A nanobody against hydrogenase maturation factor HypA

The starting design was a 126-residue nanobody that laid its CDR3 loop along a strand of HypA, a hydrogenase maturation factor from an unclassified Candidatus Omnitrophota bacterium. All structures and binding outcomes given here are model outputs, and none was measured.

Target sequence, possibly one domain of the protein: MHDIMFAGRIVDLLKDKIGKGAEQKHIVVNIALGPFTHVTAESLRSAFRILIEKESLENVVLNIQTNDVVIKCKKCGASEKIIKPVAVCPECGWGDFEIENAEEFVIQSIEIKEA

Starting nanobody sequence: QVQLQESGGGLVAAGGSLRLSCAASGNVSSIKTLGWYRQAPGKERELVASITSGGSTNYADSVKGRFTISRDNAKNTVYLAMASLKPEDTAVYYCAADTRRYIEFGNAPPREYDYWGQGTQVTVSS

Structure prediction before any mutation:
Amino acid sequence: MHDIMFAGRIVDLLKDKIGKGAEQKHIVVNIALGPFTHVTAESLRSAFRILIEKESLENVVLNIQTNDVVIKCKKCGASEKIIKPVAVCPECGWGDFEIENAEEFVIQSIEIKEA
Amino acid sequence: QVQLQESGGGLVAAGGSLRLSCAASGNVSSIKTLGWYRQAPGKERELVASITSGGSTNYADSVKGRFTISRDNAKNTVYLAMASLKPEDTAVYYCAADTRRYIEFGNAPPREYDYWGQGTQVTVSS
């Protein structure tokens, strides 16, 4: 479900930015997945493979990394990786903190090389 | 395929000058950016200078005012003119080429050049 939705966004972006002639190019899509998503790199690649069966996109490579989510406490300044959502700073218990890399799915860039 | 061949390295006294050359062959029309990197013993490889096909240049802060990158498109050759050399400039210098176009949306990973030469040693004696 989410893997099909994310794969659909990749396909739509490739059609928008590359258009015709994609099969004549070497294309890498750089993607970051958040640590809290149920979508894995494997499930995203599988969904993408299904969606491109009727497209000229078989040569596209997905380069997928998983980002760590980091909080920065506004009171004590602690910087902590988290693997589950938290309500409070793990160091001091303060409830106001910044969250970095919280997005489930980010298309970071497309690299295009002529064949 | 792009092939890169460096030349011009060697031993030079501090305060001296060298000019490195890098000849590109193969699918040279595909090259978007040429650059020079260096790696000193025990250190990470670092960008020294780069030049795009349009002539835009970029330099590491440590070499600004002393090094000049230039390109001869007719010869498919990039040059690094190095002046006022210091012992800390001692390194293996690598020519690199990037043939990719990029569309970036944020948080893009660092770019890596896709073709590299074998490297040429530059040694600056005190």

Numbering runs sequentially along each chain and follows no antibody scheme. Target residues are marked as such, and all others belong to the nanobody.

At the start, Arg101, Ile103 and Phe105 paired backbone to backbone with target Ile112, Ile110 and Gln108, respectively, much as neighbouring strands do in a sheet. Ile103 and Phe105 also reached a nearby target helix. Arg100 formed a salt bridge with target Glu111, while Asp114 and Tyr115 met target Lys113. Each mutant was made from the best design so far, called the incumbent, and compared with it.

1. The first mutant was Thr99Gln/Tyr113Phe/Asp114Glu, all in CDR3. Thr99 had only grazed target Ile112 and Lys113, Tyr113 had no lasting target contact, and Asp114 formed a salt bridge with target Lys113. Against the target, the mutant was predicted to perform better than the starting design, and it became the incumbent with all three edits. Gln99 hydrogen-bonded to target Lys113 and packed against it, Glu114 kept the salt bridge and added packing, and Phe113 stayed out of contact. Nearby, Tyr102 gained contact with target Ser109 and Ala108 with target Gln108, while Arg100 shifted its packing from target Ile112 to Glu111. Longer side chains may have reached the lysine more easily, but no single edit could be credited.

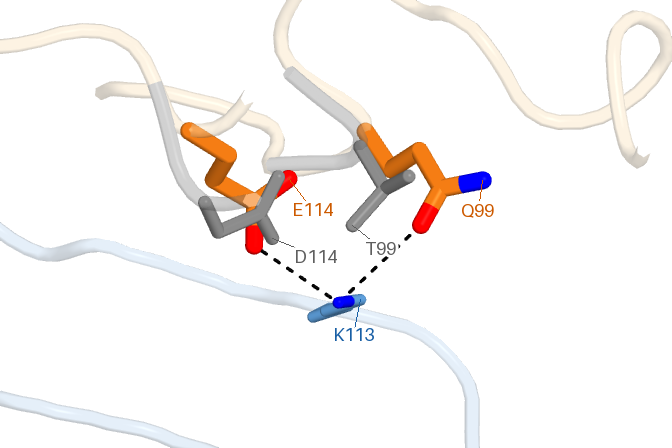
Thr99Gln and Asp114Glu beside target Lys113, with old side chains in gray, new ones in orange and target residues in blue. Throughout, dashed lines are the polar contacts of just the one model drawn; the description keeps to bonds found in a majority of the models.

2. Glu104Asp shortened a CDR3 side chain that only brushed target Gln108 and Ser109. In the model, the edit seemed not to matter for binding, and it was not kept. Asp104 touched the same residues just as lightly. With the charge preserved and little contact at stake, the length of this side chain probably counted for little.

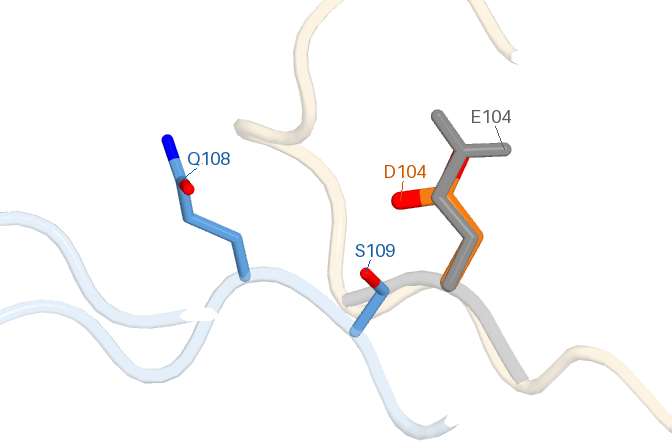
Glu104Asp with target Gln108 and Ser109.

3. Lys32Tyr replaced a CDR1 residue that had no steady contact with the target. The mutant was expected to bind about as tightly as the incumbent, which stayed in place. Tyr32 found no partner either, so trading a positive charge for an aromatic ring apparently went unnoticed this far from the interface.

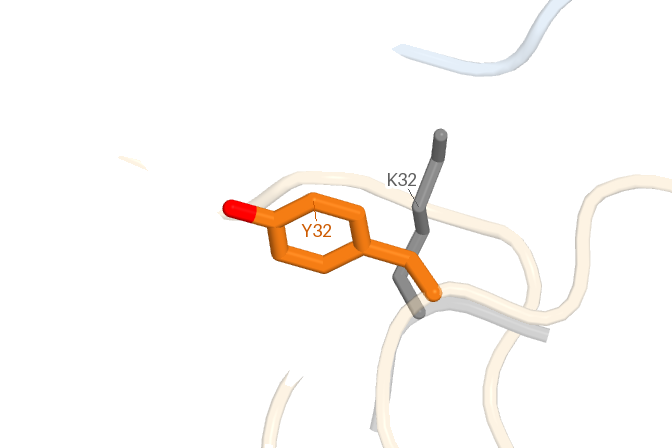
Lys32Tyr, with no target residue near enough to be drawn.

4. Gln99Thr restored the original residue in place of the glutamine that hydrogen-bonded to and packed against target Lys113. Its predicted performance was on par with the incumbent, and Gln99 was retained. Thr99 again only skimmed target Ile112 and Lys113. The glutamine's contacts therefore looked dispensable, suggesting that the first mutant owed more to Tyr113Phe, Asp114Glu or the two together.

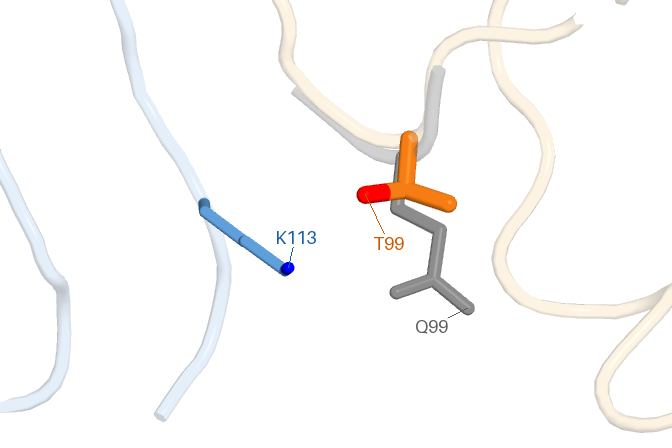
Gln99Thr next to target Lys113.

5. Tyr102Phe/Ile103Ser/Glu114Trp changed three CDR3 contacts. Tyr102 had rested on target Ser109 and Glu111. Ile103 had packed against target Lys17 and Ile112 while pairing with the backbone of target Ile110, and Glu114 had formed a salt bridge with target Lys113. The combination appeared to hurt predicted binding severely and was discarded. The model could not place the nanobody reliably, so no new contacts could be read. Losing a hydrophobic side chain at 103 and a charge pair at 114 were both plausible causes, but the edits were not separated.

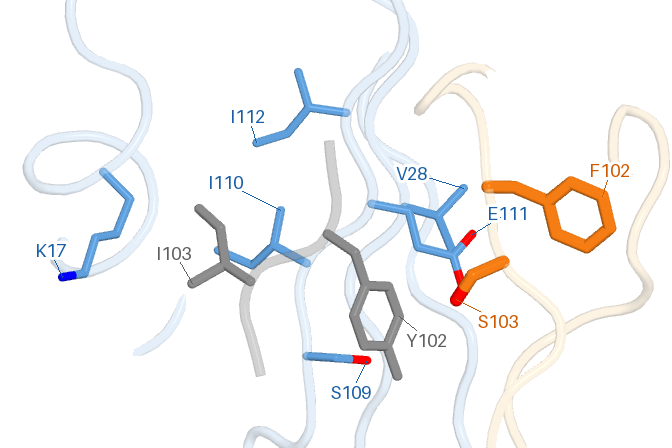
Ile103Ser and Tyr102Phe overlaid on the incumbent's pose, with target Lys17, Val28 and Ser109 to Ile112.

6. Phe105Tyr added a hydroxyl to the CDR3 ring that lay across target Leu13 and Lys17 in the helix and target Ile107 to Ile110 in the strand. The edit left the nanobody binding about as tightly in the prediction, and Phe105 stayed. Tyr105 kept the backbone bond to target Gln108 and the packing on target Leu13, Ile107, Gln108 and Ile110, but lost touch with target Lys17 and Ser109. Either ring seemed able to cover the hydrophobic part of this patch.

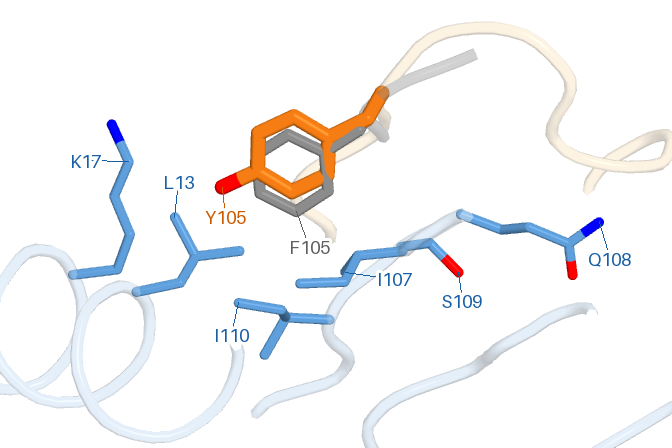
Phe105Tyr among target Leu13, Lys17 and Ile107 to Ile110.

7. Thr33Ser removed a methyl group from a CDR1 residue with no lasting target contact. The mutant was computed to do better against the target than the incumbent and replaced it, so Ser33 was carried forward. Ser33 made no steady contact either, leaving the gain unexplained by the interface. An indirect effect on how the loops sat was possible.

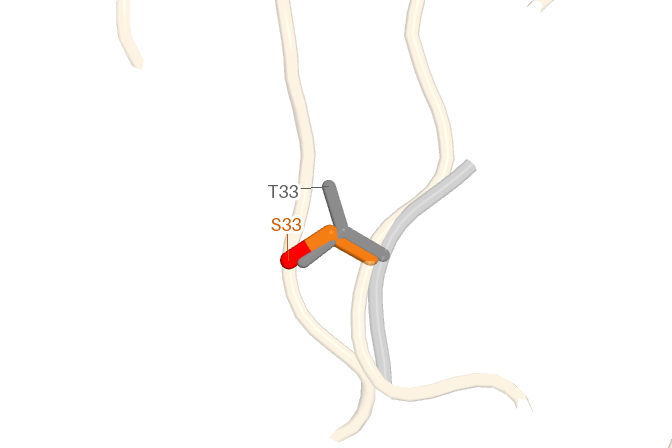
Thr33Ser, with no target residue within drawing range.

8. Arg100Leu replaced the CDR3 arginine that formed a salt bridge with target Glu111 and packed against target Glu111 and Lys113. The modelled effect on binding was very damaging, and the edit was dropped. No dependable pose emerged. Leucine offers hydrocarbon for packing but no charge to answer the glutamate, which was the likely problem.

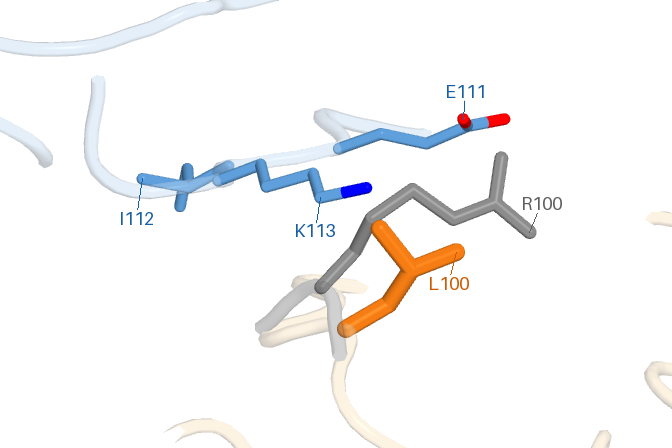
Arg100Leu with target Glu111, Ile112 and Lys113.

9. Asn107Pro altered a CDR3 residue that made a backbone hydrogen bond to target Gln108. The nanobody was predicted to bind less tightly, so Asn107 remained. Pro107 had no steady target contact. Ala108 and Pro109 also came away from target Gln108, and Tyr102 from target Ser109. Proline restricts the backbone and has no amide hydrogen to donate, and it probably disturbed a local loop shape that asparagine supported.

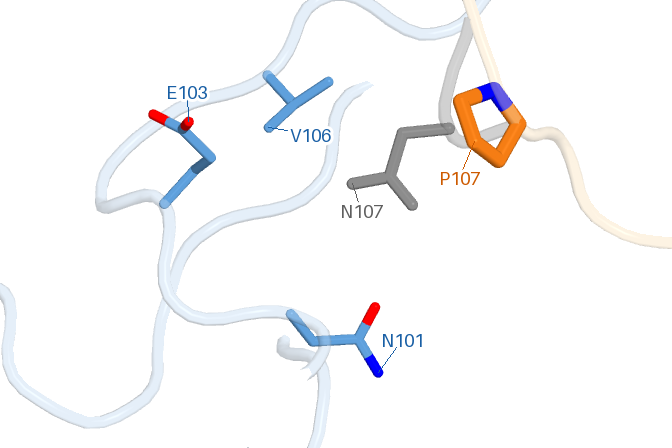
Asn107Pro near target Asn101, Glu103 and Val106.

10. Ile103Asp put an acid in place of the isoleucine that packed against target Lys17 and Ile112 and paired with the backbone of target Ile110. The mutant fared far worse than the incumbent in the prediction and was set aside. The model settled on no trustworthy pose. Although aspartate might in principle pair with the lysine, a short, charged group probably suited this largely hydrophobic spot poorly. That reading also fitted the fifth mutant, which had serine here.

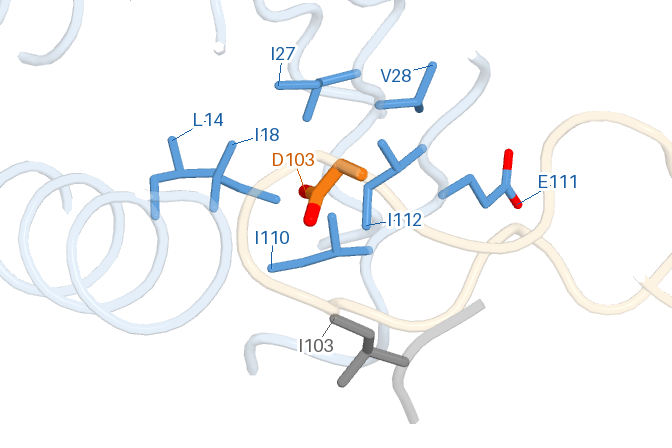
Ile103Asp superimposed on the incumbent's pose, with target Leu14, Ile18, Ile27, Val28 and Ile110 to Ile112.

11. Arg100Ile placed a branched hydrophobic residue where arginine had packed against target Glu111 and Lys113 and paired its charge with the glutamate. The edit seemed to hurt computed binding badly, and Arg100 was kept. Ile100 still packed against both target residues, but the salt bridge was gone, as was the hydrogen bond from Gln99 to target Lys113. Taken with Arg100Leu, this suggested that packing could not stand in for the positive charge.

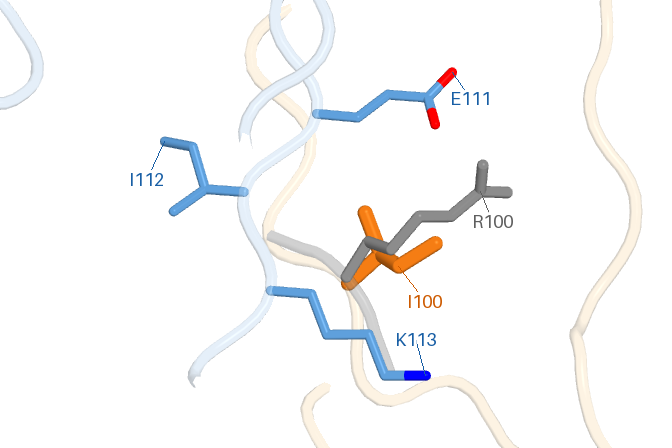
Arg100Ile alongside target Glu111, Ile112 and Lys113.

12. Asn107Glu introduced a longer, acidic side chain at the position that made a backbone hydrogen bond to target Gln108. Weaker binding was predicted, and the incumbent stood. Glu107 lost that bond and barely reached target Gln108, and a new hydrogen bond from Tyr102 to target Ser109 did not make up for it. Since glutamate has the amide hydrogen that proline lacks, the shared cause was more likely the loss of asparagine, which is well suited to tight turns.

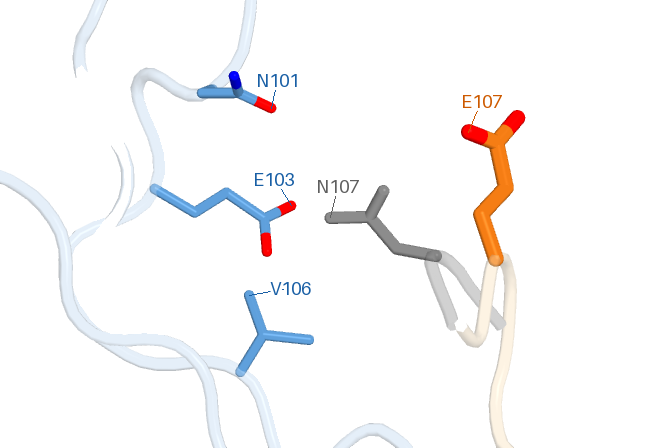
Asn107Glu near target Asn101, Glu103 and Val106.

13. Gly106Asp/Asn107Ser/Ala108Leu rewrote three consecutive CDR3 residues. Gly106 had lightly touched target Val106 to Gln108, Asn107 had its backbone bond to target Gln108, and Ala108 packed against that same glutamine. Against the target, the mutant was predicted to perform far worse, and none of its edits was kept. Asp106 packed against target Val106 and Gln108 and bonded to the latter's backbone, Leu108 kept its packing, and the nanobody's Arg111 gained a salt bridge with target Glu111. However, Ser107 made no steady contact, and packing was lost at Arg100, Tyr102 and Pro109. Replacing a flexible glycine and the asparagine together may have reshaped the loop at a cost the new contacts could not repay.

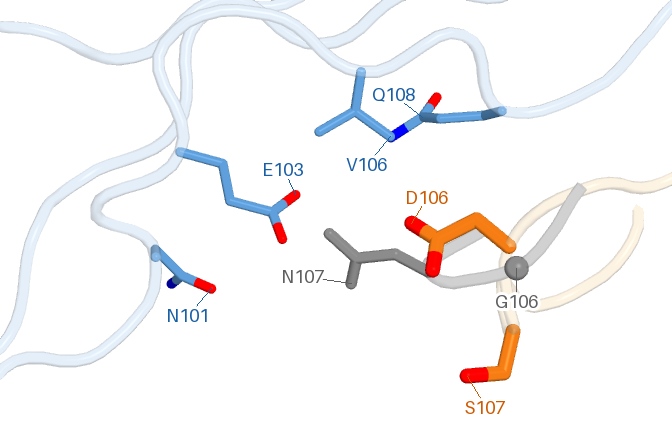
Gly106Asp and Asn107Ser with target Asn101, Glu103, Val106 and Gln108.

14. Gln99Thr/Arg101Tyr/Glu114Asp combined two reversions with a new CDR3 edit. Gln99 and Glu114 had both engaged target Lys113, while Arg101 packed against target Ile112 and paired with its backbone. The model indicated a large loss of binding, so the incumbent was unchanged. Tyr101 kept both contacts and Asp114 kept the salt bridge, but Thr99 only grazed the target, and Tyr102 and Ala108 lost packing on target Ser109 and Gln108, respectively. These modest changes did not explain the size of the drop. Gln99Thr had been neutral alone, so suspicion fell on the other two edits or on the combination.

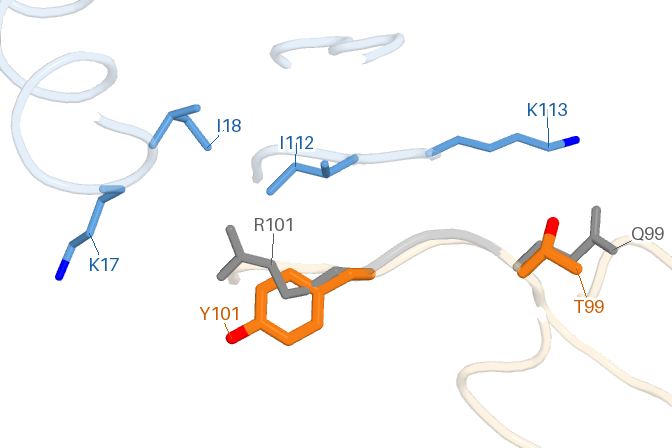
Arg101Tyr and Gln99Thr with target Lys17, Ile18, Ile112 and Lys113.

15. Arg100Asn/Arg101Tyr/Phe105Leu replaced the salt-bridge partner of target Glu111, the arginine lying against target Ile112, and the ring spanning the target's helix and strand. The nanobody was expected to bind much less tightly, and the mutant was not pursued. Its position on the target could not be modelled with confidence. Given the single edits at 100, losing that charge might have been enough, though the other two edits could also have contributed.

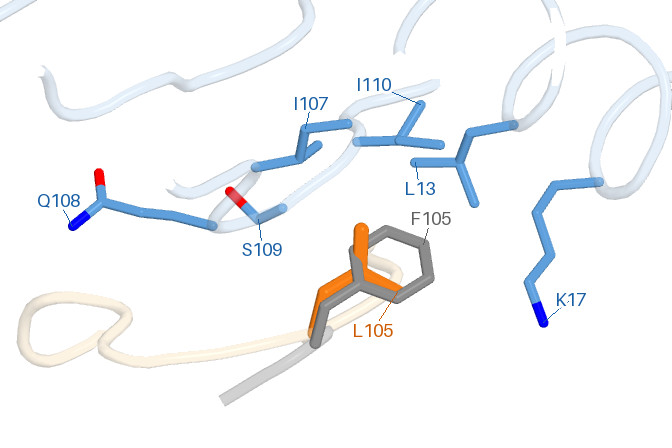
Phe105Leu among target Leu13, Lys17 and Ile107 to Ile110.

16. Tyr102Ile/Ile103Trp/Phe105Ser redistributed bulk along CDR3. Tyr102 had lain on target Ser109 and Glu111, Ile103 on target Lys17 and Ile112, and Phe105 across target Leu13, Lys17 and Ile107 to Ile110. The mutant's predicted performance fell far below the incumbent's, and it was not adopted. The pose shifted, with Trp103 taking over the patch that Phe105 had covered and Ile102 packing against target Ile18, Ile110 and Ile112. Ser105 touched only target Gln108. Arg100 now bonded to the backbone of target Ile112 and no longer packed against target Glu111, and Gln99 left target Lys113. The loop appeared to have slipped along the strand, filling the hydrophobic patch at the expense of its original alignment.

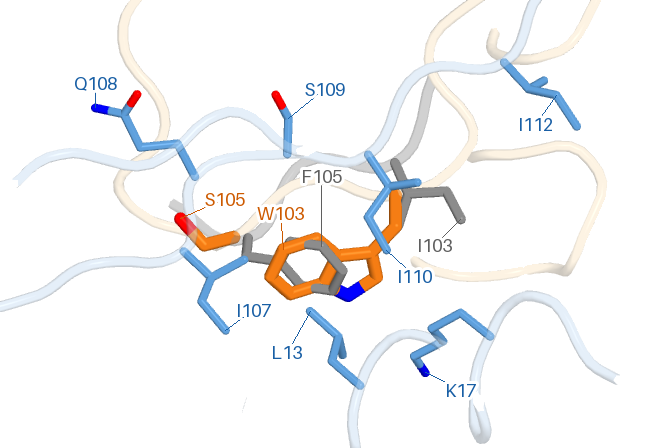
Ile103Trp and Phe105Ser with target Leu13, Lys17, Ile107 to Ile110 and Ile112.

The best design overall was the seventh mutant, which differed from the start by Thr33Ser/Thr99Gln/Tyr113Phe/Asp114Glu. It was predicted to bind far better than the starting design, with moderate confidence in the modelled interface.

Final nanobody sequence: QVQLQESGGGLVAAGGSLRLSCAASGNVSSIKSLGWYRQAPGKERELVASITSGGSTNYADSVKGRFTISRDNAKNTVYLAMASLKPEDTAVYYCAADQRRYIEFGNAPPREFEYWGQGTQVTVSS

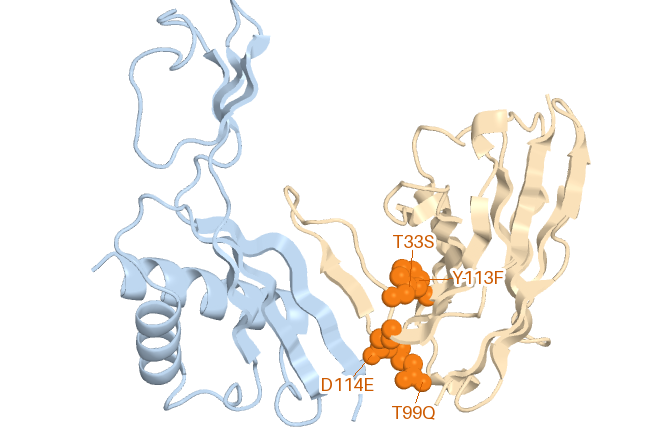
The whole final complex, with the target in pale blue, the nanobody in pale orange and the side chains that differ from the start as orange spheres.

For this target, the predictions favored a CDR3 that paired its backbone at 101, 103 and 105 with target Ile112, Ile110 and Gln108. The clearest side-chain preferences were arginine at 100 opposite target Glu111, hydrophobic isoleucine at 103 between the target's strand and helix, and asparagine at 107. Position 105 accepted phenylalanine or tyrosine over target Leu13, Ile107 and Ile110. Glu114 facing target Lys113, along with Arg101, Tyr102 and Phe113, was worth retaining, although these positions were only changed in combinations. Serine was preferred to threonine at 33, and the swaps tried at 32, 99 and 104 made little difference alone. The predictions argued against uncharged residues at 100, small polar or acidic ones at 103, replacing Asn107, and rearrangements that moved the loop out of line with the target strand, even when they brought new contacts.